The target is carboxymethylenebutenolidase, with the sequence: MVSFHGLLHSPENVSVVKPIRTKILALHGYEDPMVPVSQVTAFENEMTNAHADWQVHVYGNTKHAFTNPQANDPNLGTVYNNVADKRSWVTMKSFFEEIFKT

The starting binder is a nanobody, with the sequence: EVQLVESGGGLVQAGGFLRLSCELRGSTSSPTIDAWFRQAPGKEREFVAGMFSNGEKLEFVKGRFTISRDNAKSTVYLQMSSLKPEDTAIYFCARVLITLSGGFLKPQFYWGRGTQVTVSS

Predicted starting complex, target first:
């Protein structure tokens, strides 16, 4: 299933009942103030070194929490973006279709 | 926190019909996929059907199994028709909590205990 290094730690007390797979999809807002470009690059390098099946999809003019219609805090950089929301949904659906077939 | 309770399994003749139910206890504001998987003896668990929170469906047993949801009852259904002995399996309900926040997808899976479906020839 989908996981991101650097933002997710394996919770020591969480028992995951059989994840589907470890394919990785990242849907990233280019202007997300919480995720600097260097952090994205470091993630991509780490995934490559781990021989992971990974993808990073980047959306221009898009900040944090861009798929949440309730996000409206520009000071925190959490802003809904309708266009990026719709585009990322199409990508996410395709990703799950692929995962569920295997 | 999130709990899933399956029901509706049982023994049925080939060619028959069965409707599985999954009650989803616990609330969430995150986007979800509510899904059915099955596992036959000695086989890997496989996806059967799922429904995204926006209502879009993925149905892998085309023409025979249909997923549906009643949001008022917090219940997801699998309508199974034209059943065959090879459909014999434990059927699991699952909920995947999905967060698309600033480009990071944080899926978390919750599974039911399963309900046995046995199709006799």
């Amino acid at each position: 299933m989908v996981s991101f290094h650097g933002l997710l730690h394996s919770p020591e007390n969480v028992s995951v009942v059989k994840p589907i797979r470890t394919k990785i999809l990242a849907l990233h807002g280019y202007e997300d103030p919480m995720v600097p470009v260097s952090q994205v690059t470091a993630f991509e390098n780490e995934m490559t070194n781990a021989h992971a099946d990974w993808q990073v999809h980047v959306y221009g003019n898009t900040k944090h929490a861009f798929t949440n219609p309730q996000a409206n805090d520009p000071n925190l950089g959490t802003v809904y973006n309708n266009v990026a929301d719709k585009r990322s949904w199409v990508t996410m659906k395709s990703f799950f279709e692929e995962i569920f077939k295997t | 926190e999130v709990q899933l309770v399956e029901s509706g399994g049982g023994l049925v003749q080939a060619g028959g019909f069965l409707r599985l139910s999954c009650e989803l206890r616990g609330s969430t504001s995150s986007p979800t996929i509510d899904a059915w998987f099955r596992q036959a003896p000695g086989k890997e668990r496989e996806f059967v059907a799922g429904m995204f929170s926006n209502g879009e469906k993925l149905e892998f047993v085309k023409g025979r199994f249909t997923i549906s949801r009643d949001n008022a009852k917090s219940t997801v259904y699998l309508q199974m028709s034209s059943l065959k002995p090879e459909d014999t399996a434990i059927y699991f309900c699952a909920r995947v909590l999905i967060t698309l926040s600033g480009g990071f997808l944080k899926p978390q899976f919750y599974w039911g205990r399963g309900t046995q479906v046995t199709v006799s020839s």

The site centers on a helical face of the target, where hydrophobic Trp89, Met92, Phe96 and Phe100 sit beside charged Lys93, Glu97 and Lys101, and extends to a strand carrying Leu25 and Leu27. The binder covers the helix with its three CDR loops and several framework phenylalanines, while CDR3 also reaches the strand. Numbering is sequential along each chain rather than by antibody convention, and all mutations are in the binder. Every structure and outcome here is a computed prediction, with nothing measured in a laboratory.

The first variant changes phenylalanine 52 to leucine and leucine 100 to asparagine; predicted binding is diminished against the starting baseline. In CDR2, Phe52 lies against target Trp89, Met92, Lys93 and Phe96, while Leu100 in CDR3 meets target Leu27, Thr67 and Met92. The variant has no reliable pose, plausibly because both mutations remove hydrophobic surface.

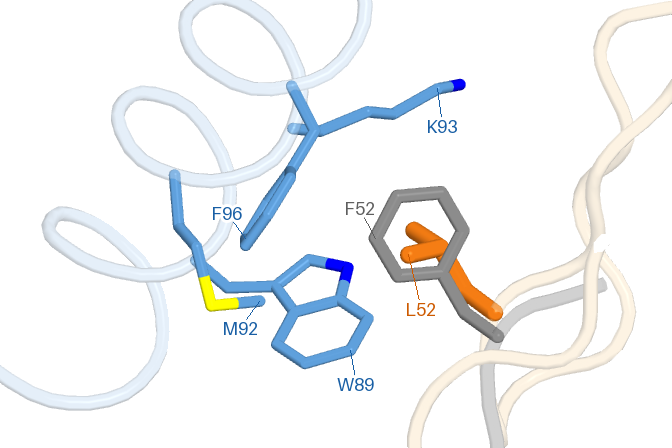
Phenylalanine 52 to leucine, overlaid on the earlier pose, with the old side chain gray, the new one orange and target Trp89, Met92, Lys93 and Phe96 blue. Here and below, any dashes link polar atoms that lie close in one sampled model; the text goes by what most predictions agree on, which may be fewer bonds.

Changing isoleucine 98 to valine and glycine 102 to glutamate seems to hurt predicted binding. Within CDR3, Ile98 rests on target Met92 and Phe96, and Gly102 grazes a patch that includes target Asp32. Reduced packing or charge repulsion could be responsible, but no dependable pose emerges to distinguish them.

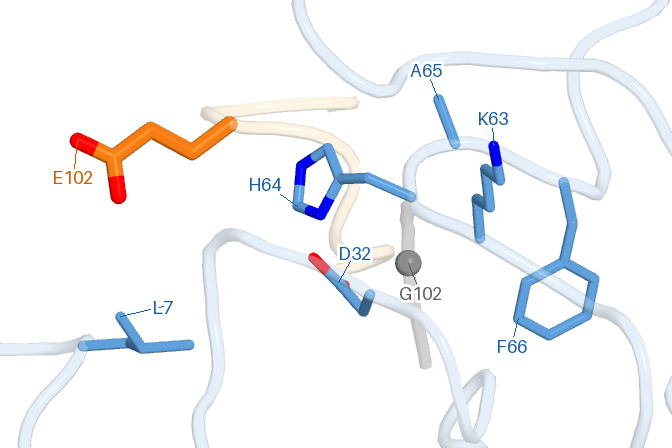
Glycine 102 to glutamate, overlaid on the earlier pose near target Asp32, His64 and Phe66.

Following asparagine 54 to methionine and leucine 58 to glutamate, the binder is expected to bind less tightly. In the baseline's CDR2, Asn54 contacts target Trp89, and Leu58 contacts target Glu97 and Phe100. The new pose is uncertain, though a carboxylate beside that glutamate and aromatic ring is a likely liability.

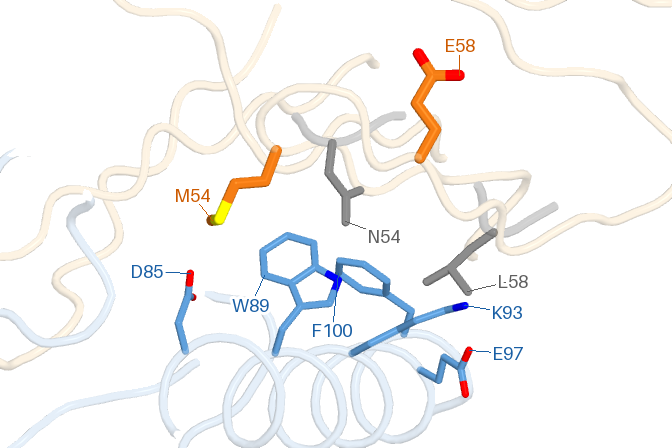
Asparagine 54 to methionine and leucine 58 to glutamate, overlaid on the earlier pose near target Trp89, Glu97 and Phe100.

Next to the baseline, the variant with phenylalanine 52 to leucine and leucine 105 to arginine is predicted to bind worse. Leu105 of CDR3 sits among target Leu25, Met92 and Phe96, greasy surroundings that probably suit a charge poorly. However, the ring at binder position 52 is also gone, and the variant cannot be placed reliably.

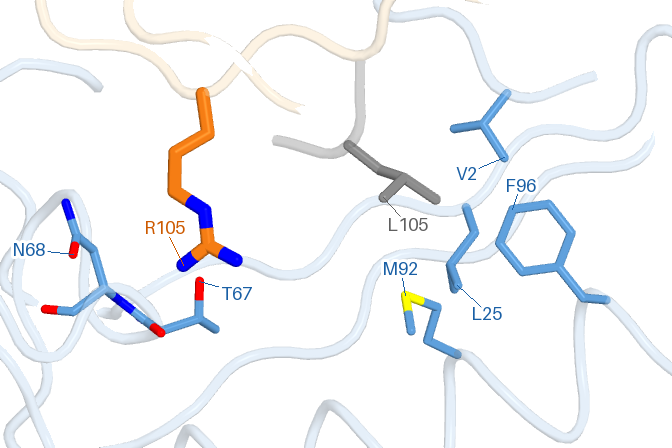
Leucine 105 to arginine, overlaid on the earlier pose near target Leu25, Met92 and Phe96.

The next variant combines leucine 100 to tryptophan, glycine 103 to histidine and phenylalanine 109 to tyrosine; predicted binding is roughly preserved. The pose moves: binder Trp100 settles on target Leu7, and His103 meets target Ser10 in place of glycine's backbone hydrogen bond to target Leu27. Tyr109 only brushes target Phe100. New contacts may offset lost ones, and the baseline stays.

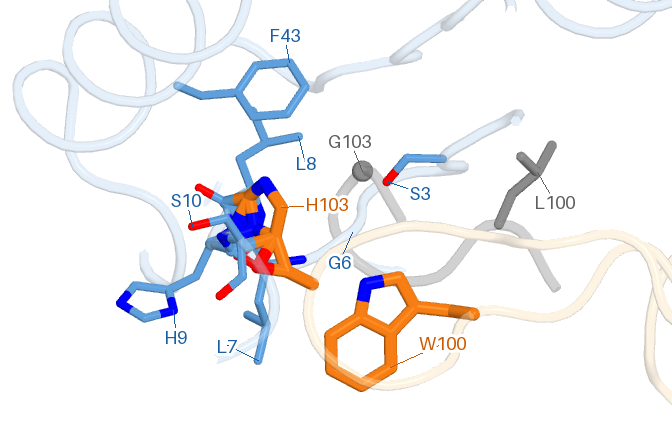
Glycine 103 to histidine and leucine 100 to tryptophan near target Leu7 and Ser10, with the old binder overlaid on the new pose.

Changing phenylalanine 52 to asparagine, asparagine 54 to isoleucine and lysine 106 to histidine appears to hurt computed binding. Binder Lys106 has no stable contact to lose, whereas the other two positions both touch target Trp89. No convincing pose results, and replacing the broadly packed Phe52 with a small polar residue is a reasonable suspect.

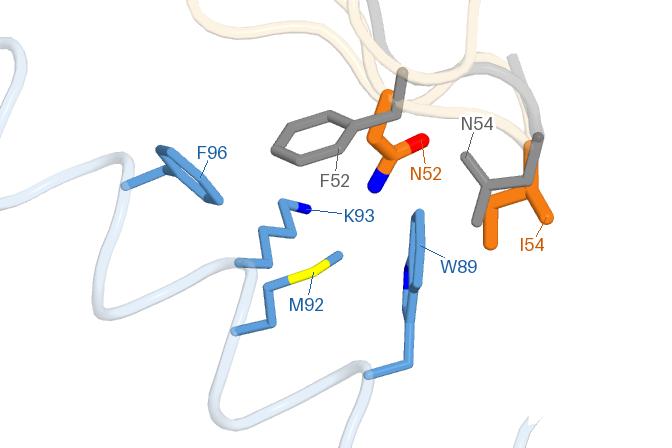
Phenylalanine 52 to asparagine and asparagine 54 to isoleucine, overlaid on the earlier pose near target Trp89 and Phe96.

Following phenylalanine 104 to isoleucine and lysine 106 to glutamine, the binder is predicted to bind about as tightly as the baseline. As the pose adjusts, CDR3 position 104 leaves target Phe4 and Leu7 for Phe43, apparently an even hydrophobic trade. Binder position 106 still finds no lasting partner. The variant is not kept.

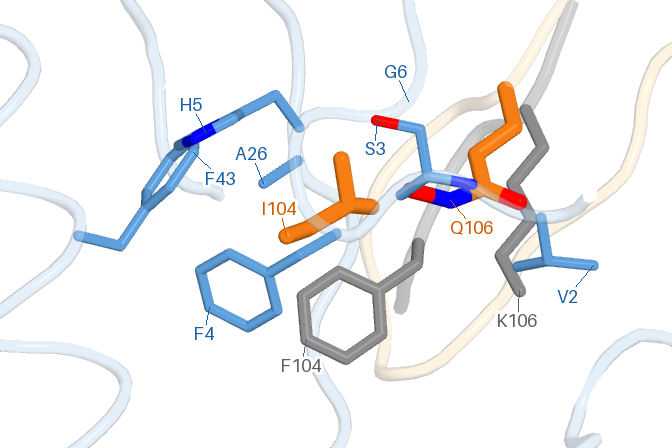
Phenylalanine 104 to isoleucine and lysine 106 to glutamine, with target Phe4 and Phe43.

Next to the baseline, the variant with serine 30 to arginine, proline 31 to methionine and phenylalanine 104 to isoleucine is predicted to bind far better. In CDR1, Met31 reaches target Trp89 and Met92, where proline made no stable contact, while Arg30 remains unengaged. The pose moves, Ile104 again finds target Phe43, and binder Leu100 leaves target Thr67. Methionine's flexible, nonpolar chain may supply the gain by covering more of the helix, though no variant isolates it. All three mutations enter the baseline.

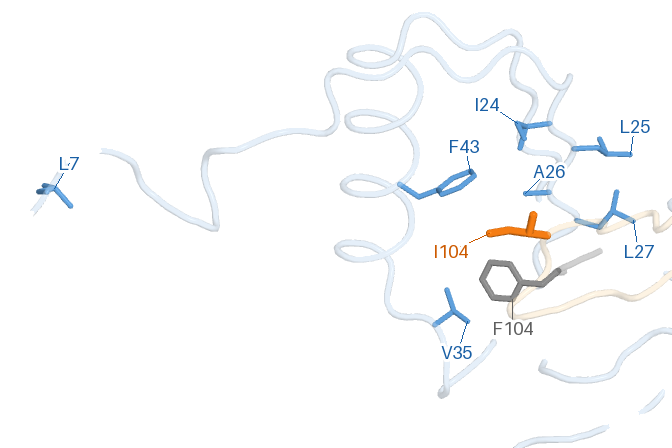
Phenylalanine 104 to isoleucine, with target Leu7, Leu27, Val35 and Phe43.

Another variant carries leucine 100 to proline, glycine 103 to arginine and leucine 105 to isoleucine; modelled binding is diminished. In a shifted pose, Ile105 keeps leucine's backbone hydrogen bond to target Leu25. However, binder position 100 loses its packing against target Leu27, and position 103 its backbone bond to the same residue, suggesting a looser hold on the strand.

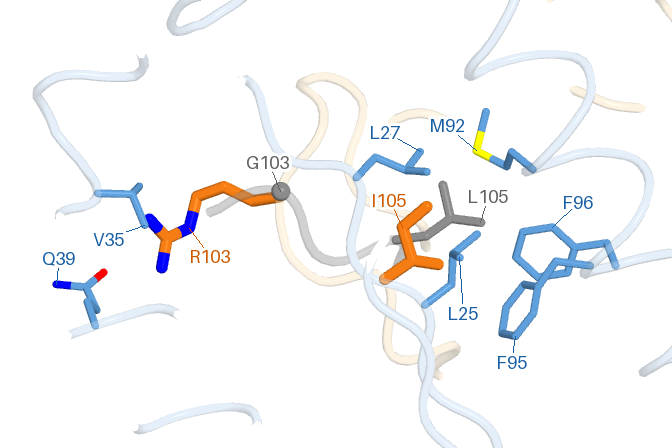
Leucine 105 to isoleucine and glycine 103 to arginine, with target Leu25, Leu27, Met92 and Phe96.

Changing isoleucine 33 to leucine, asparagine 54 to serine and leucine 100 to glycine seems to hurt predicted binding badly. Ile33 in CDR1 lies on target Phe96 and Phe100, Asn54 on target Trp89, and Leu100 on target Leu27. Reshaping or trimming all three may remove too much packing, but there is no trustworthy pose to inspect.

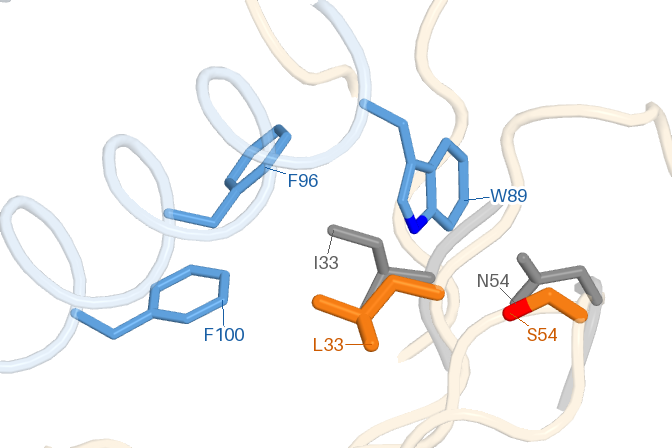
Isoleucine 33 to leucine and asparagine 54 to serine, with target Trp89, Phe96 and Phe100.

Following phenylalanine 52 to threonine, asparagine 54 to glycine and leucine 105 to alanine, the binder is expected to bind far less tightly. The original side chains together cover target Leu25 and much of the helix from Trp89 to Phe96. Every replacement is smaller and presumably leaves gaps, although the variant's placement is unresolved.

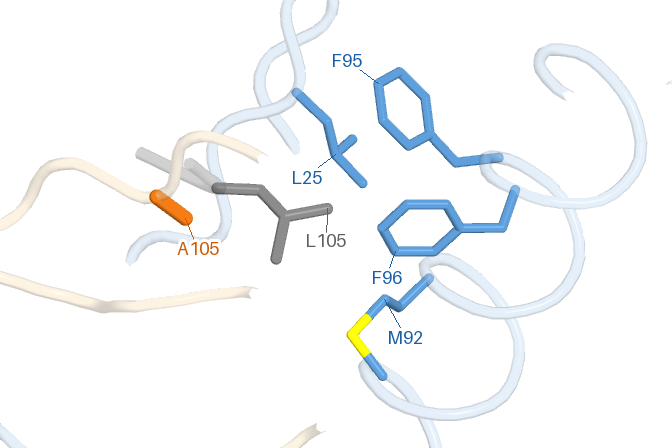
Leucine 105 to alanine, overlaid on the earlier pose near target Leu25, Met92, Phe95 and Phe96.

Next to the baseline, the variant with glycine 102 to arginine and phenylalanine 109 to tyrosine is predicted to bind better. Where glycine had no stable partner, Arg102 lies along target Val35 and hydrogen-bonds to target Gln39 and the Met34 backbone. Binder position 109 goes from packing against target Phe100 to merely skimming it. Arginine's reach and hydrogen-bond donors therefore look the likelier cause, and both mutations are carried forward.

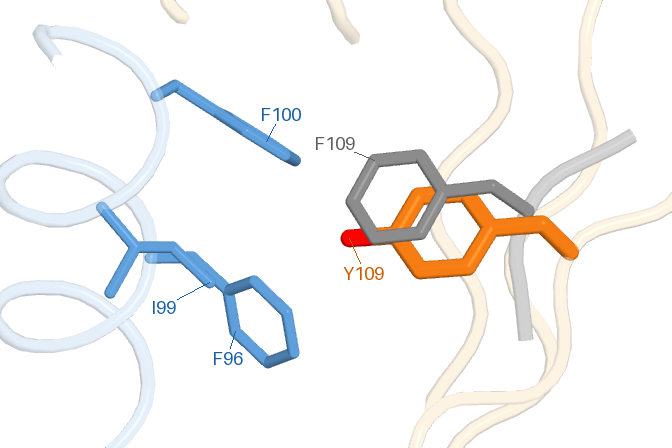
Phenylalanine 109 to tyrosine, with target Phe96, Ile99 and Phe100.

The next variant changes glutamate 56 to aspartate and leucine 97 to aspartate; predicted binding is enhanced. The shorter Asp56 in CDR2 still touches target Lys93 but gives up the salt bridge to it and a hydrogen bond to target Trp89. Binder position 97 makes no lasting contact either way. Elsewhere, Arg30 trades a salt bridge with target Asp85 for a hydrogen bond to Thr67 and packing against Asn68. These mixed changes do not clearly explain the gain. Both mutations join the baseline.

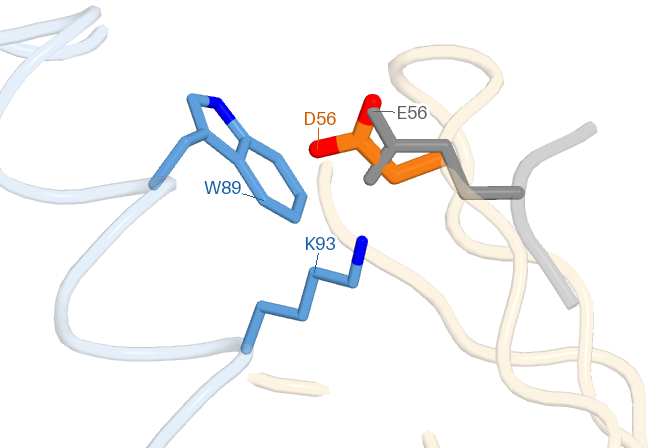
Glutamate 56 to aspartate, with target Trp89 and Lys93.

Changing threonine 99 to aspartate and serine 101 to proline appears to hurt computed binding severely. Neither original residue holds the target, yet their neighbors suffer: binder Leu100 loses target Leu27, and Arg102 loses its bond to target Met34. Proline's constrained backbone or the added charge may distort CDR3.

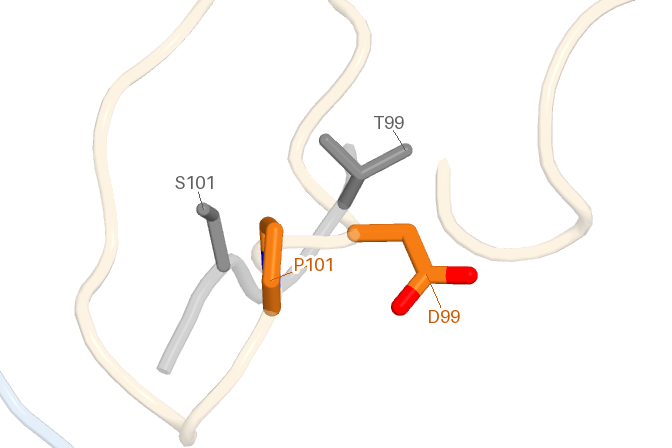
Serine 101 to proline and threonine 99 to aspartate, with no target residue near enough to draw.

Following arginine 30 to tyrosine, phenylalanine 52 to tyrosine and asparagine 54 to proline, the binder is predicted to bind far less tightly. Baseline Arg30 hydrogen-bonds to target Thr67 and rests against Asn68 and Pro69 in the same loop, while Phe52 and Asn54 meet target Trp89. Both patches may be disturbed, but without a credible pose the cause stays open.

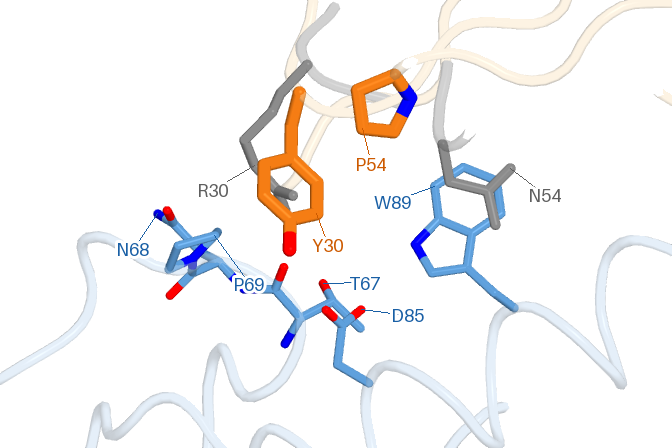
Arginine 30 to tyrosine and asparagine 54 to proline, overlaid on the earlier pose near target Thr67, Asn68, Pro69 and Trp89.

Next to the baseline, the variant with leucine 58 to phenylalanine and leucine 100 to aspartate is expected to bind far worse. Phe58 retains target Glu97 and Phe100 but not Lys93, and binder Asp100 loses target Leu27. The pose moves, and Arg30 loses its bonds to target Thr67. Aspartate is probably a poor partner for a leucine, though the bulkier Phe58 may contribute.

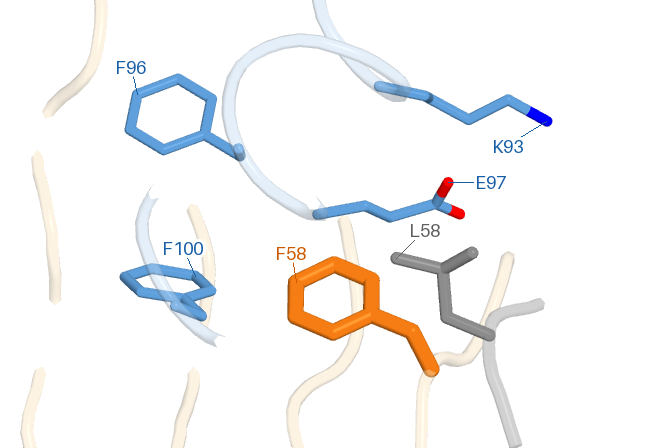
Leucine 58 to phenylalanine, with target Lys93, Phe96, Glu97 and Phe100.

A further variant pairs phenylalanine 52 to tryptophan with leucine 105 to phenylalanine; modelled binding is greatly diminished. Both positions keep their partners, and Trp52 adds target Met92, so local contacts do not explain the loss. The larger rings may strain the fit elsewhere, since Arg30 loses a hydrogen bond to target Thr67 and Leu58 leaves target Lys93.

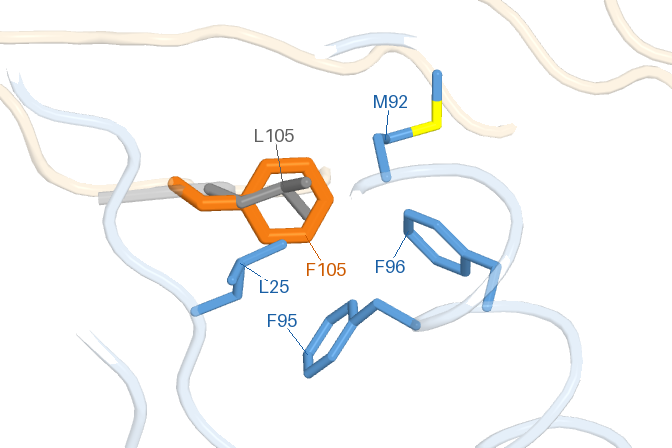
Leucine 105 to phenylalanine, with target Leu25, Met92, Phe95 and Phe96.

Changing isoleucine 98 to valine and tyrosine 109 to leucine seems to hurt predicted binding sharply. Val98 still meets target Phe96, and Leu109 gives up only glancing contacts with target Phe96 and Phe100. The contacts do not account for so large a drop.

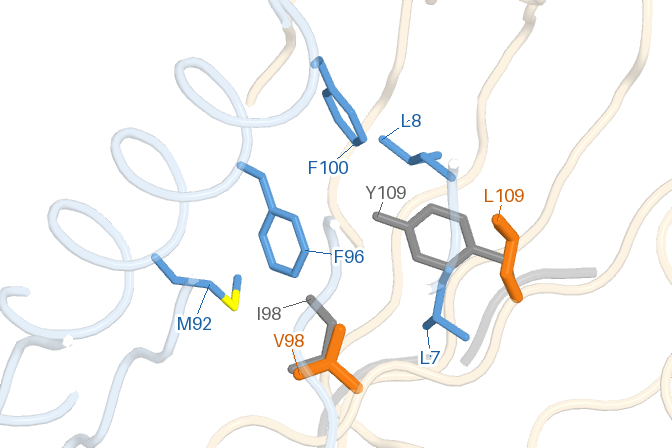
Isoleucine 98 to valine and tyrosine 109 to leucine, with target Met92, Phe96 and Phe100.

Following lysine 57 to glutamate and arginine 102 to phenylalanine, the binder is expected to bind less tightly. The pose changes, and Glu57 forms a backbone hydrogen bond with target Lys93, which lysine only grazed. Phe102 lies against target Leu8 and Val35, but its ring cannot replace arginine's hydrogen bonds to target Met34 and Gln39, a plausible reason for the decline.

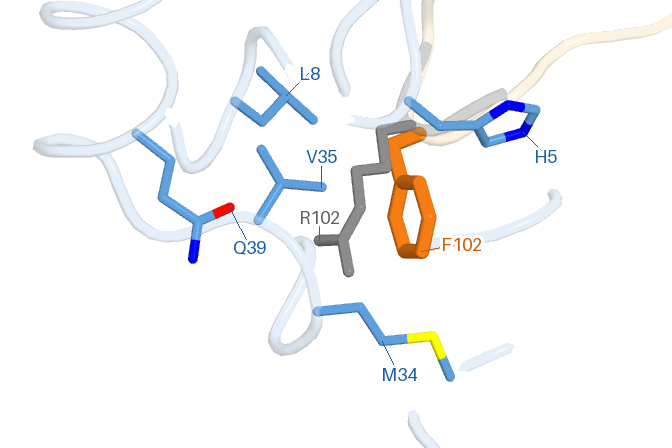
Arginine 102 to phenylalanine, with target Leu8, Met34, Val35 and Gln39.

The best design overall carries serine 30 to arginine, proline 31 to methionine, glutamate 56 to aspartate, leucine 97 to aspartate, glycine 102 to arginine, phenylalanine 104 to isoleucine and phenylalanine 109 to tyrosine. Its interface is confidently modelled, and it is predicted to bind far better than the start.

Its sequence is: EVQLVESGGGLVQAGGFLRLSCELRGSTSRMTIDAWFRQAPGKEREFVAGMFSNGDKLEFVKGRFTISRDNAKSTVYLQMSSLKPEDTAIYFCARVDITLSRGILKPQYYWGRGTQVTVSS

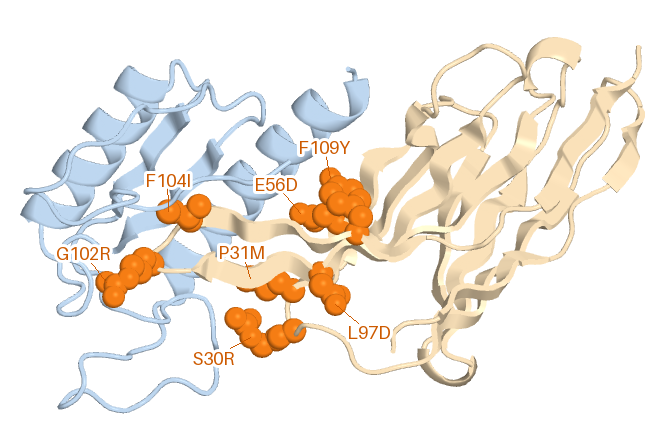
The whole final complex, with the target pale blue, the binder pale orange and side chains that differ from the start as orange spheres.

The predictions favor closely fitted hydrophobic coverage of the target helix. Binder Met31 and Phe52 cover target Trp89; Ile33, Phe52, Ile98 and Leu105 gather around target Phe96; and Leu58 joins framework Phe37, Phe47 and Phe60 on target Phe100. Along the strand, they favor backbone hydrogen bonds from binder Gly103 and Leu105, supported by aliphatic side chains at 100 and 104. At the edges they favor long hydrogen-bond donors, with Arg30 reaching target Thr67 and Arg102 reaching target Met34 and Gln39.

The predictions disfavor variants that shrink or enlarge binder Phe52 or Leu105, shorten Ile98, put charge at positions 58, 100 or 105, or introduce proline at 100 or 101. Because these mutations all come in combinations, each preference is an inference best checked one position at a time.